# Mutating a nanobody against archaeal prefoldin subunit alpha

Target, prefoldin subunit alpha from Archaea: MEKNKQMLQEKYLEFQTQEQKIKQLQASLQNIDSQILELKSMQDAITDLQKVKDGSEVLMPVTPGMFVKGTITDSKKILVNVGSNVVVDKTIKETLGLLDKQSREVESIRQQFIGEMQKVTDRMQALEMELQSLVSGEE

Starting nanobody, numbered sequentially rather than by an antibody scheme: QVQLVESGGGLVQPGRSLRLSCAASGYILVLYDLAWYRQAPGKQRELVASINSLGETYYADSVKGRFTISRDNGKNTVYLQMNSLKPEDTAVYYCNVGRLGYWGQGTQVTVSS

Structure prediction before any mutation:
Amino acid sequence: MEKNKQMLQEKYLEFQTQEQKIKQLQASLQNIDSQILELKSMQDAITDLQKVKDGSEVLMPVTPGMFVKGTITDSKKILVNVGSNVVVDKTIKETLGLLDKQSREVESIRQQFIGEMQKVTDRMQALEMELQSLVSGEE
Amino acid sequence: QVQLVESGGGLVQPGRSLRLSCAASGYILVLYDLAWYRQAPGKQRELVASINSLGETYYADSVKGRFTISRDNGKNTVYLQMNSLKPEDTAVYYCNVGRLGYWGQGTQVTVSS
Repeated sequence: MEKNKQMLQEKYLEFQTQEQKIKQLQASLQNIDSQILELKSMQDAITDLQKVKDGSEVLMPVTPGMFVKGTITDSKKILVNVGSNVVVDKTIKETLGLLDKQSREVESIRQQFIGEMQKVTDRMQALEMELQSLVSGEE
Repeated sequence: QVQLVESGGGLVQPGRSLRLSCAASGYILVLYDLAWYRQAPGKQRELVASINSLGETYYADSVKGRFTISRDNGKNTVYLQMNSLKPEDTAVYYCNVGRLGYWGQGTQVTVSS
């Protein structure tokens, strides 16, 4: 009687732990999916730069809703922020290659999270069956 | 909420090495620029090294050739390998996520004979 009650309490506690874990995994997947969409937008923008020639007129944002006109002086290179307002030059080809590598890495991380969610879901289903069996043991 | 936890600091003799780690939780950092800063007593906080989301690195002149920044996106972690340490490297080292403005609480590195 007392051992059975302790086992039920332990199973309920584990179930609650799995519930918290699945909520954390869901939040992480939403963050990952947002980053995948951002990567696609960046790849499209960089790909479109291949159509731009030196001397092209562009609107350069200054603050939200306000622009100045500028011209592209070098359409073959991209200045990439390396963090903390330091920039380096990269070619369009180099940049697209790095974005593709980054996309594969994010997808790999996404698959890891999906696999972990499946494990948590399977464990929650097993715990539910064990709990039902323990409660219904007199049937 | 993002939490950044630095580790790996300590007291070491000149010429030795330390490896600092900064692990993030609450947010996936793959698309973000990461950096290490340091602050010695009485001095301003200064950039030591940075690594962007594309893997490009930058180093302050005072550490170039001795320190190496790296990232492991699968572990959501940034590292600073600090070789040939000098007394001038003594400082609190901070991890930073660039455009998000998050900072760790810092880890003390002391280089003393």

All structures and binding effects here, however plausible, are predictions and have not been measured.

## Step 1: Asp33Leu and Asn52Ile

With these two nanobody mutations, predicted affinity decreases. Asp33 in CDR1 has no steady contact, while Asn52 in CDR2 hydrogen-bonds to the backbone of target Asn81. Isoleucine's side chain cannot make that bond, but either change could explain why the variant finds no reliable pose. The starting design remains the current lead.

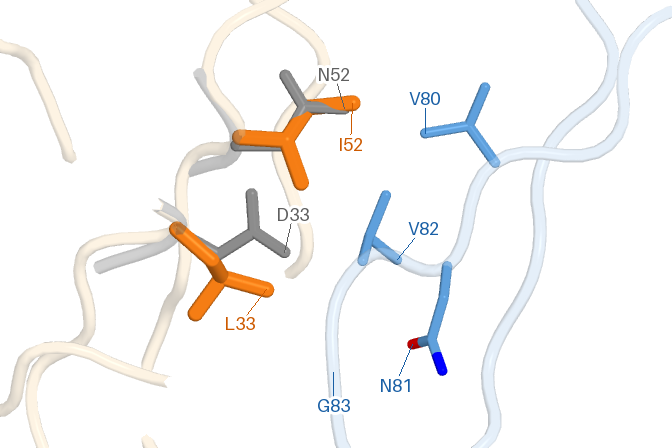
Asn52Ile and Asp33Leu with target Val80 to Gly83, showing old side chains in gray, new ones in orange and target residues in blue. These views use one predicted model apiece and draw its polar contacts as dashes; the description keeps to bonds found in a majority of the models.

## Step 2: Leu31Ile and Tyr58Trp

This variant is expected to be a stronger binder and becomes the current lead. In CDR1, Ile31 keeps leucine's packing against target Gln35, Glu38 and Leu39, but loses the Gln102 contact and, in this model, a backbone hydrogen bond to Gln35. In CDR2, Trp58 covers target Val82 and Val86 as tyrosine does, and also reaches Gly83 and Ser84. The broader ring may suit this strand and loop, though the two effects are not separated.

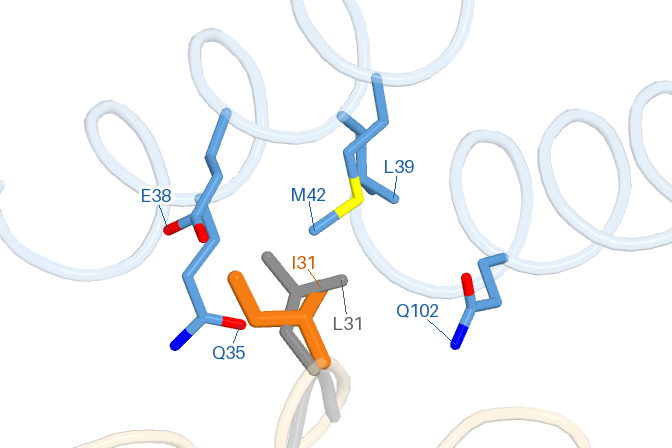
Leu31Ile with target Gln35, Glu38, Leu39 and Gln102.

## Step 3: Leu54Ile

Predicted affinity decreases sharply, so the mutation is dropped. Leu54 in CDR2 rests against target Val80 and Leu98, where a strand meets a helix, and the variant cannot be placed with confidence. Isoleucine is similarly hydrophobic but branches closer to the backbone, which may fit less well.

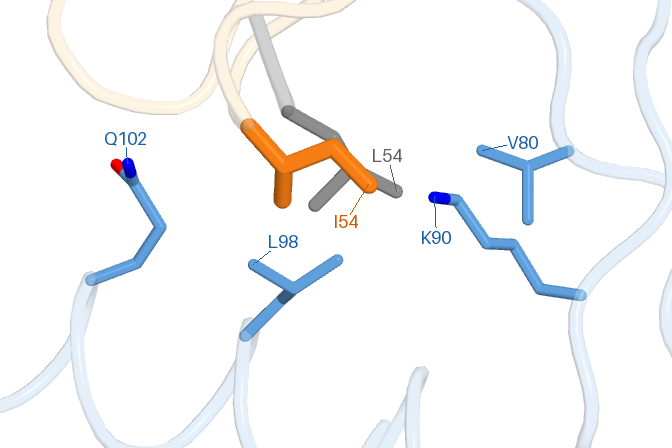
Leu54Ile with target Val80, Lys90, Leu98 and Gln102.

## Step 4: Ile31Ala and Asn52Phe

The pair ranks far lower than the current lead and yields no dependable pose. Alanine probably cannot replace Ile31's packing on the target helix around Leu39, and phenylalanine cannot reproduce Asn52's bond to target Asn81. Either loss could matter.

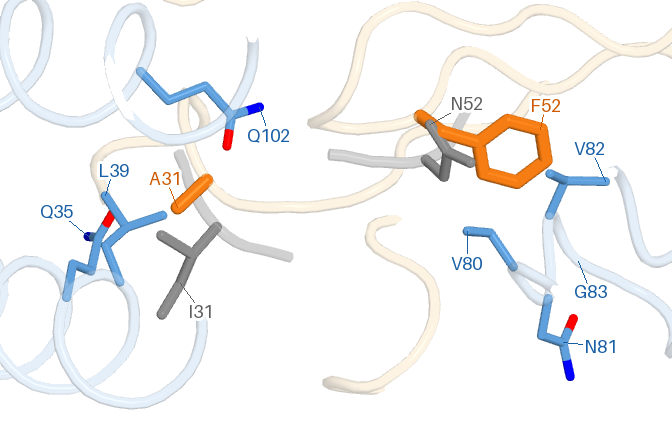
Ile31Ala and Asn52Phe with target Gln35, Leu39 and Val80 to Gly83.

## Step 5: Asn52Arg

This single mutation is expected to give a much weaker binder and is discarded. Again, no convincing pose emerges. Arginine can donate hydrogen bonds, so polarity alone seems insufficient. Together with the isoleucine and phenylalanine variants, this suggests that the backbone of target Asn81 needs a short, polar partner.

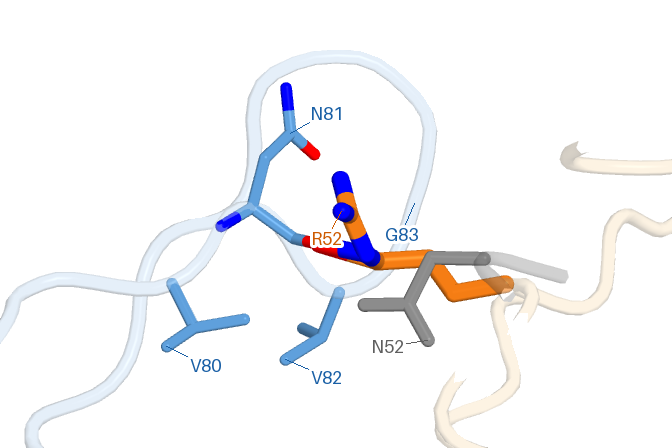
Asn52Arg with target Val80, Asn81, Val82 and Gly83.

## Step 6: Val30Asn and Trp58Arg

Predicted affinity decreases steeply, and the current lead stays. Val30 in CDR1 normally touches target Val106, while Trp58 lies across Val82 and Val86. Putting polar or charged groups against these valines plausibly costs hydrophobic packing, but the variant's pose is too uncertain to tell.

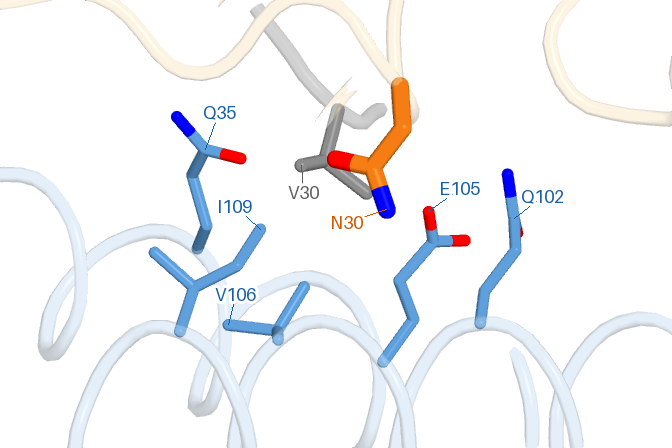
Val30Asn, laid onto the earlier design's pose, with target Gln102, Val106 and Ile109.

## Step 7: Tyr27Trp and Leu54Ile

The combination ranks lower and is not kept. Trp27 in CDR1 meets target Asn31 as tyrosine does, Ile54 retains Val80 and Leu98, and the nanobody's Ile28 gains contact with Gln35. These contacts do not explain the decline. They do show that Ile54 can occupy the site, so the uncertain pose in step 3 need not mean a clash.

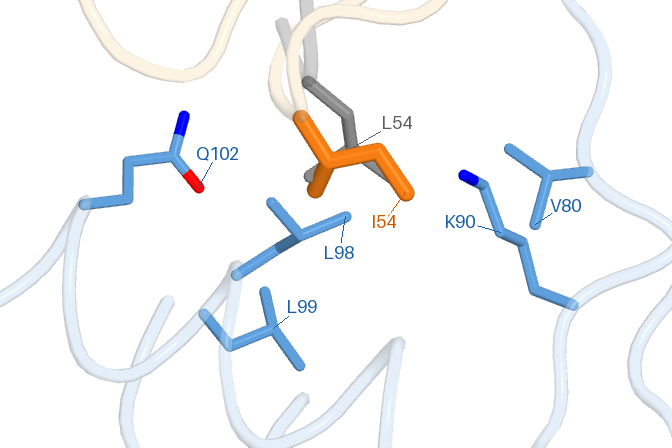
Leu54Ile with target Val80, Leu98 and Leu99.

## Step 8: Glu56Asp

Predicted affinity increases, making this the current lead. Asp56 in CDR2 keeps the salt bridge to target Lys90 and the contacts with Val82 and Val88. It no longer packs along Lys90, and the nanobody's Trp58 loses Gly83, so extra contact is not the explanation. The shorter acid may make the same bridge with less flexibility to give up.

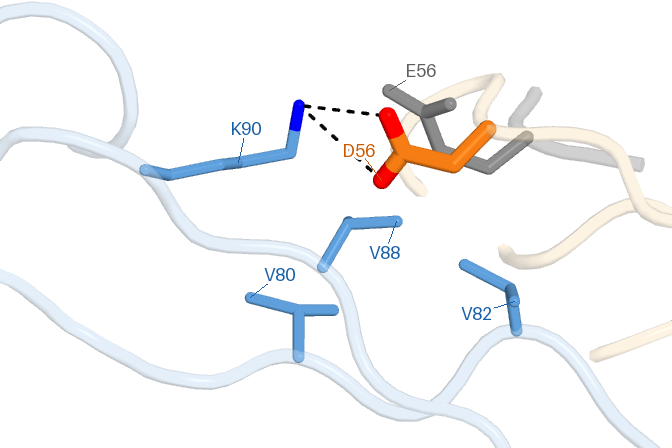
Glu56Asp with target Val82, Val88 and Lys90.

## Step 9: Ile31Leu and Asp56Phe

A much weaker binder is expected, and neither mutation is kept. Phe56 trades the salt bridge for packing on target Val80, Lys90, Thr95 and Leu98. The pose shifts: Leu31 leaves target Glu38 and Leu39 for Val106, and the nanobody's Ile28 loses its backbone hydrogen bonds to Asn31 and Gln35. Since Leu31 sits normally in the starting design, Phe56 is the likelier cause.

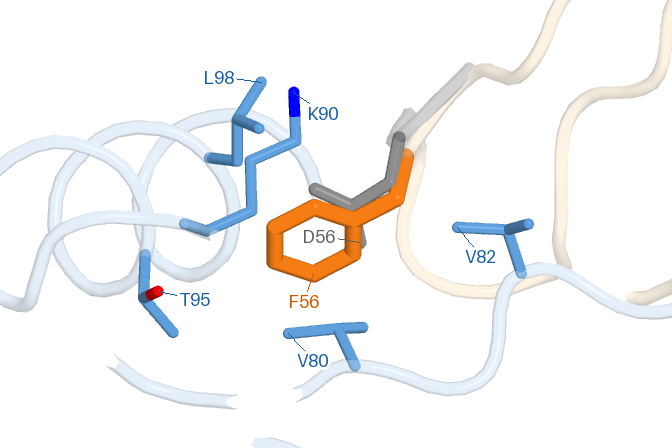
Asp56Phe with target Val80, Lys90, Thr95 and Leu98, the old binder laid onto the new pose.

## Step 10: Tyr27His and Ser53Phe

This design ranks higher and takes over as the current lead. His27 still touches target Asn31, without tyrosine's hydrogen bond. In CDR2, Phe53 gives up serine's side-chain bond to target Gln102, keeps the backbone one, and reaches Met42 and Leu99. Covering these hydrophobic helix residues is a plausible source of the gain, though it is not tested alone. CDR1 also adjusts, with Ile28 trading target Phe113 for Gln35 and Val106, and Val30 losing its backbone bond to Gln102.

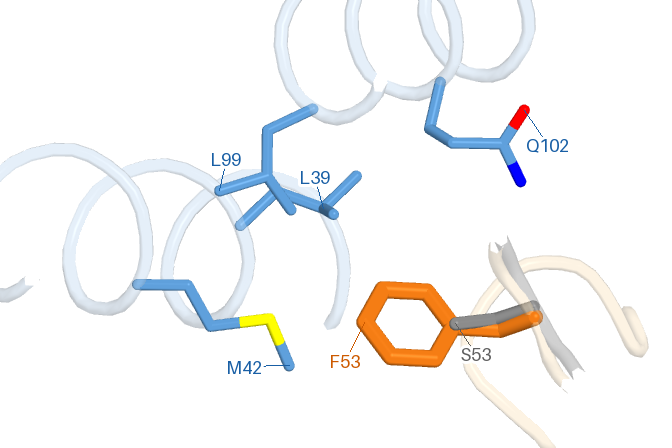
Ser53Phe with target Leu39, Met42, Leu99 and Gln102.

## Step 11: Ile28Lys and Trp58Asp

Predicted affinity decreases greatly, so both are dropped. Lys28 keeps its backbone bonds and the contact with target Ile32, but exchanges packing on Gln35, Val106 and Ile109 for Phe113. Asp58 retains only target Val86, and framework Leu47 loses target Ser84. Both mutations put charge on largely nonpolar surfaces, which probably hurts.

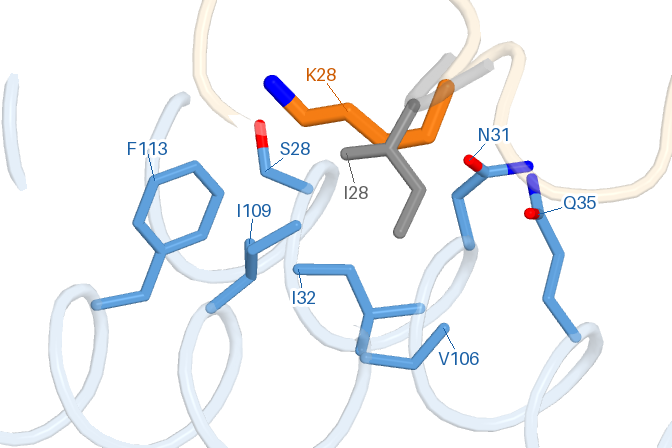
Ile28Lys with target Ile32, Val106, Ile109 and Phe113.

## Step 12: Phe53Arg and Asp56Asn

The variant ranks far lower, leaving the current lead unchanged. Arg53 forms a salt bridge with target Glu38 but abandons Met42 and Leu99. Neutral Asn56 merely touches target Lys90, losing the bridge and both valines. The pose shifts, and the nanobody's Ile28 loses its backbone bonds. The new ion pair apparently cannot offset these losses.

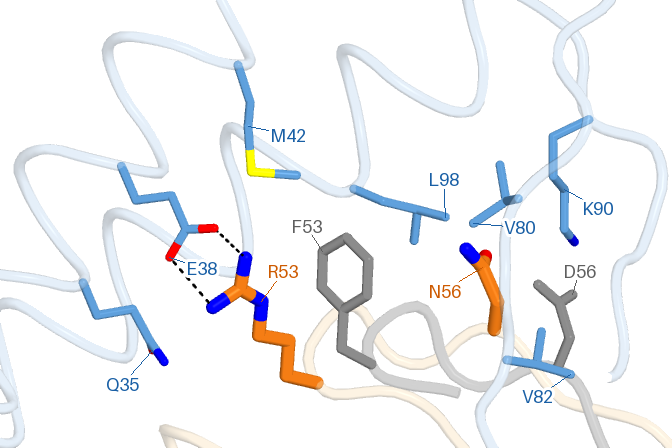
Phe53Arg and Asp56Asn with target Glu38, Met42, Val82 and Lys90.

## Step 13: Phe53Asn and Asp56Glu

These mutations are expected to make a far weaker binder and are not carried forward. Asn53 makes a side-chain hydrogen bond to target Gln102, as serine does, but leaves Met42 and Leu99. Glu56 keeps the bridge to target Lys90 while undoing the gain of step 8. Both probably contribute.

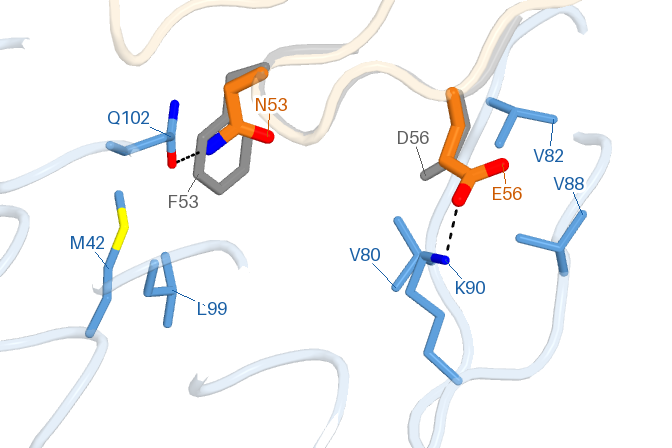
Asp56Glu and Phe53Asn with target Met42, Lys90, Leu99 and Gln102.

## Step 14: His27Tyr and Leu54Tyr

Here predicted affinity decreases markedly, and the current lead holds. Tyr27 touches target Asn31 as histidine does, and Tyr54 adds Leu99 to leucine's contacts with Val80, Lys90 and Leu98. However, CDR1 loosens: Ile28 loses target Val106, Val30 loses Gln102, and Ile31 loses the backbone bond to Gln35 that it has in the current lead. The larger ring at 54 may disturb the fit, although the reversion at 27 could contribute.

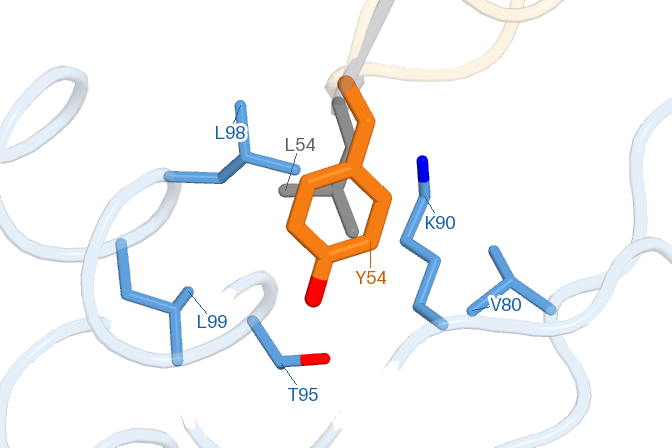
Leu54Tyr with target Val80, Lys90, Leu98 and Leu99.

## Step 15: Val30Tyr and Phe53Met

The pair ranks lower and is set aside. Tyr30 keeps target Val106, reaches Ile109 and makes backbone hydrogen bonds to Gln35 and Gln102. Met53 keeps target Met42 but loses Leu99 and its backbone bond to Gln102. The nanobody's Ile31 and framework Asn73 also lose hydrogen bonds, to Gln35 and Glu105 respectively. The losses seem to outweigh the additions.

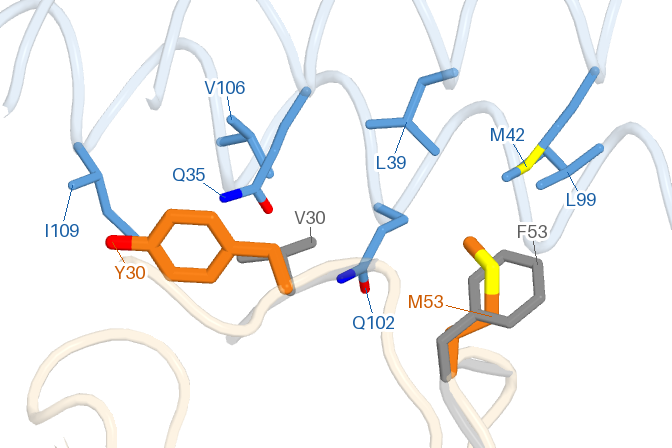
Val30Tyr and Phe53Met with target Met42, Leu99, Gln102 and Val106.

## Step 16: Ile31Val and Leu54Ala

The result is expected to be a much weaker binder and is not kept. Val31 no longer reaches target Glu38 and loses the backbone bond to Gln35, while Ala54 retains only Leu98. The nanobody's Phe53 also comes away from Met42 and Leu99, suggesting that its packing depends on adequately sized neighbors.

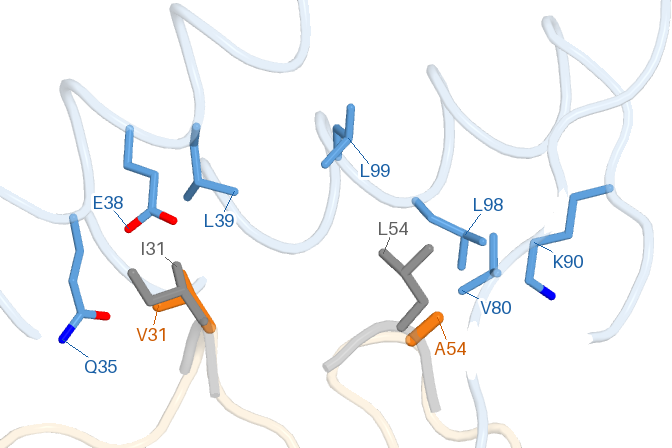
Ile31Val and Leu54Ala with target Glu38, Leu39, Val80 and Leu98.

## What this target wants from a binder

The best design comes from step 10 and carries Tyr27His, Leu31Ile, Ser53Phe, Glu56Asp and Tyr58Trp. It ranks far higher than the start, with a confidently predicted interface.

Final nanobody: QVQLVESGGGLVQPGRSLRLSCAASGHILVIYDLAWYRQAPGKQRELVASINFLGDTWYADSVKGRFTISRDNGKNTVYLQMNSLKPEDTAVYYCNVGRLGYWGQGTQVTVSS

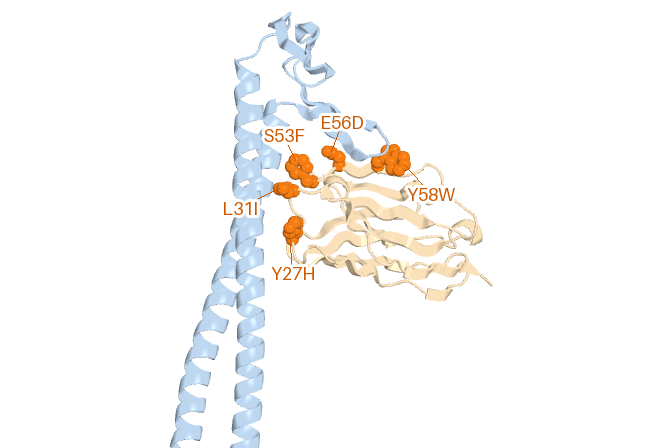
The final complex, with the target in pale blue, the nanobody in pale orange and side chains that differ from the start as orange spheres.

Against the target's helices, the predictions favor aliphatic side chains at nanobody positions 28, 30 and 31, with backbone hydrogen bonds to target Asn31 and Gln35. They also favor Phe53 over target Met42 and Leu99, beside Leu54 on Val80 and Leu98. His27 is compatible, but its own contribution is unresolved.

Along the target's strands, they favor short polar partners for the exposed backbone, with Asn52 on target Asn81 and Ser50 on Val82. Position 56 does best with a short acid facing target Lys90, and 58 with a broad aromatic over Val82 and Val86. The unmutated Asn73 and CDR3 Arg99 pair with target Glu105 and Glu38, respectively.

The predictions argue against replacing Asn52 or Leu54, removing the charge at 56, shrinking 31, or putting polar or charged side chains at 28, 30, 53 or 58. Much of this rests on paired mutations, and the clearest individual evidence is for Asn52, Leu54 and Asp56.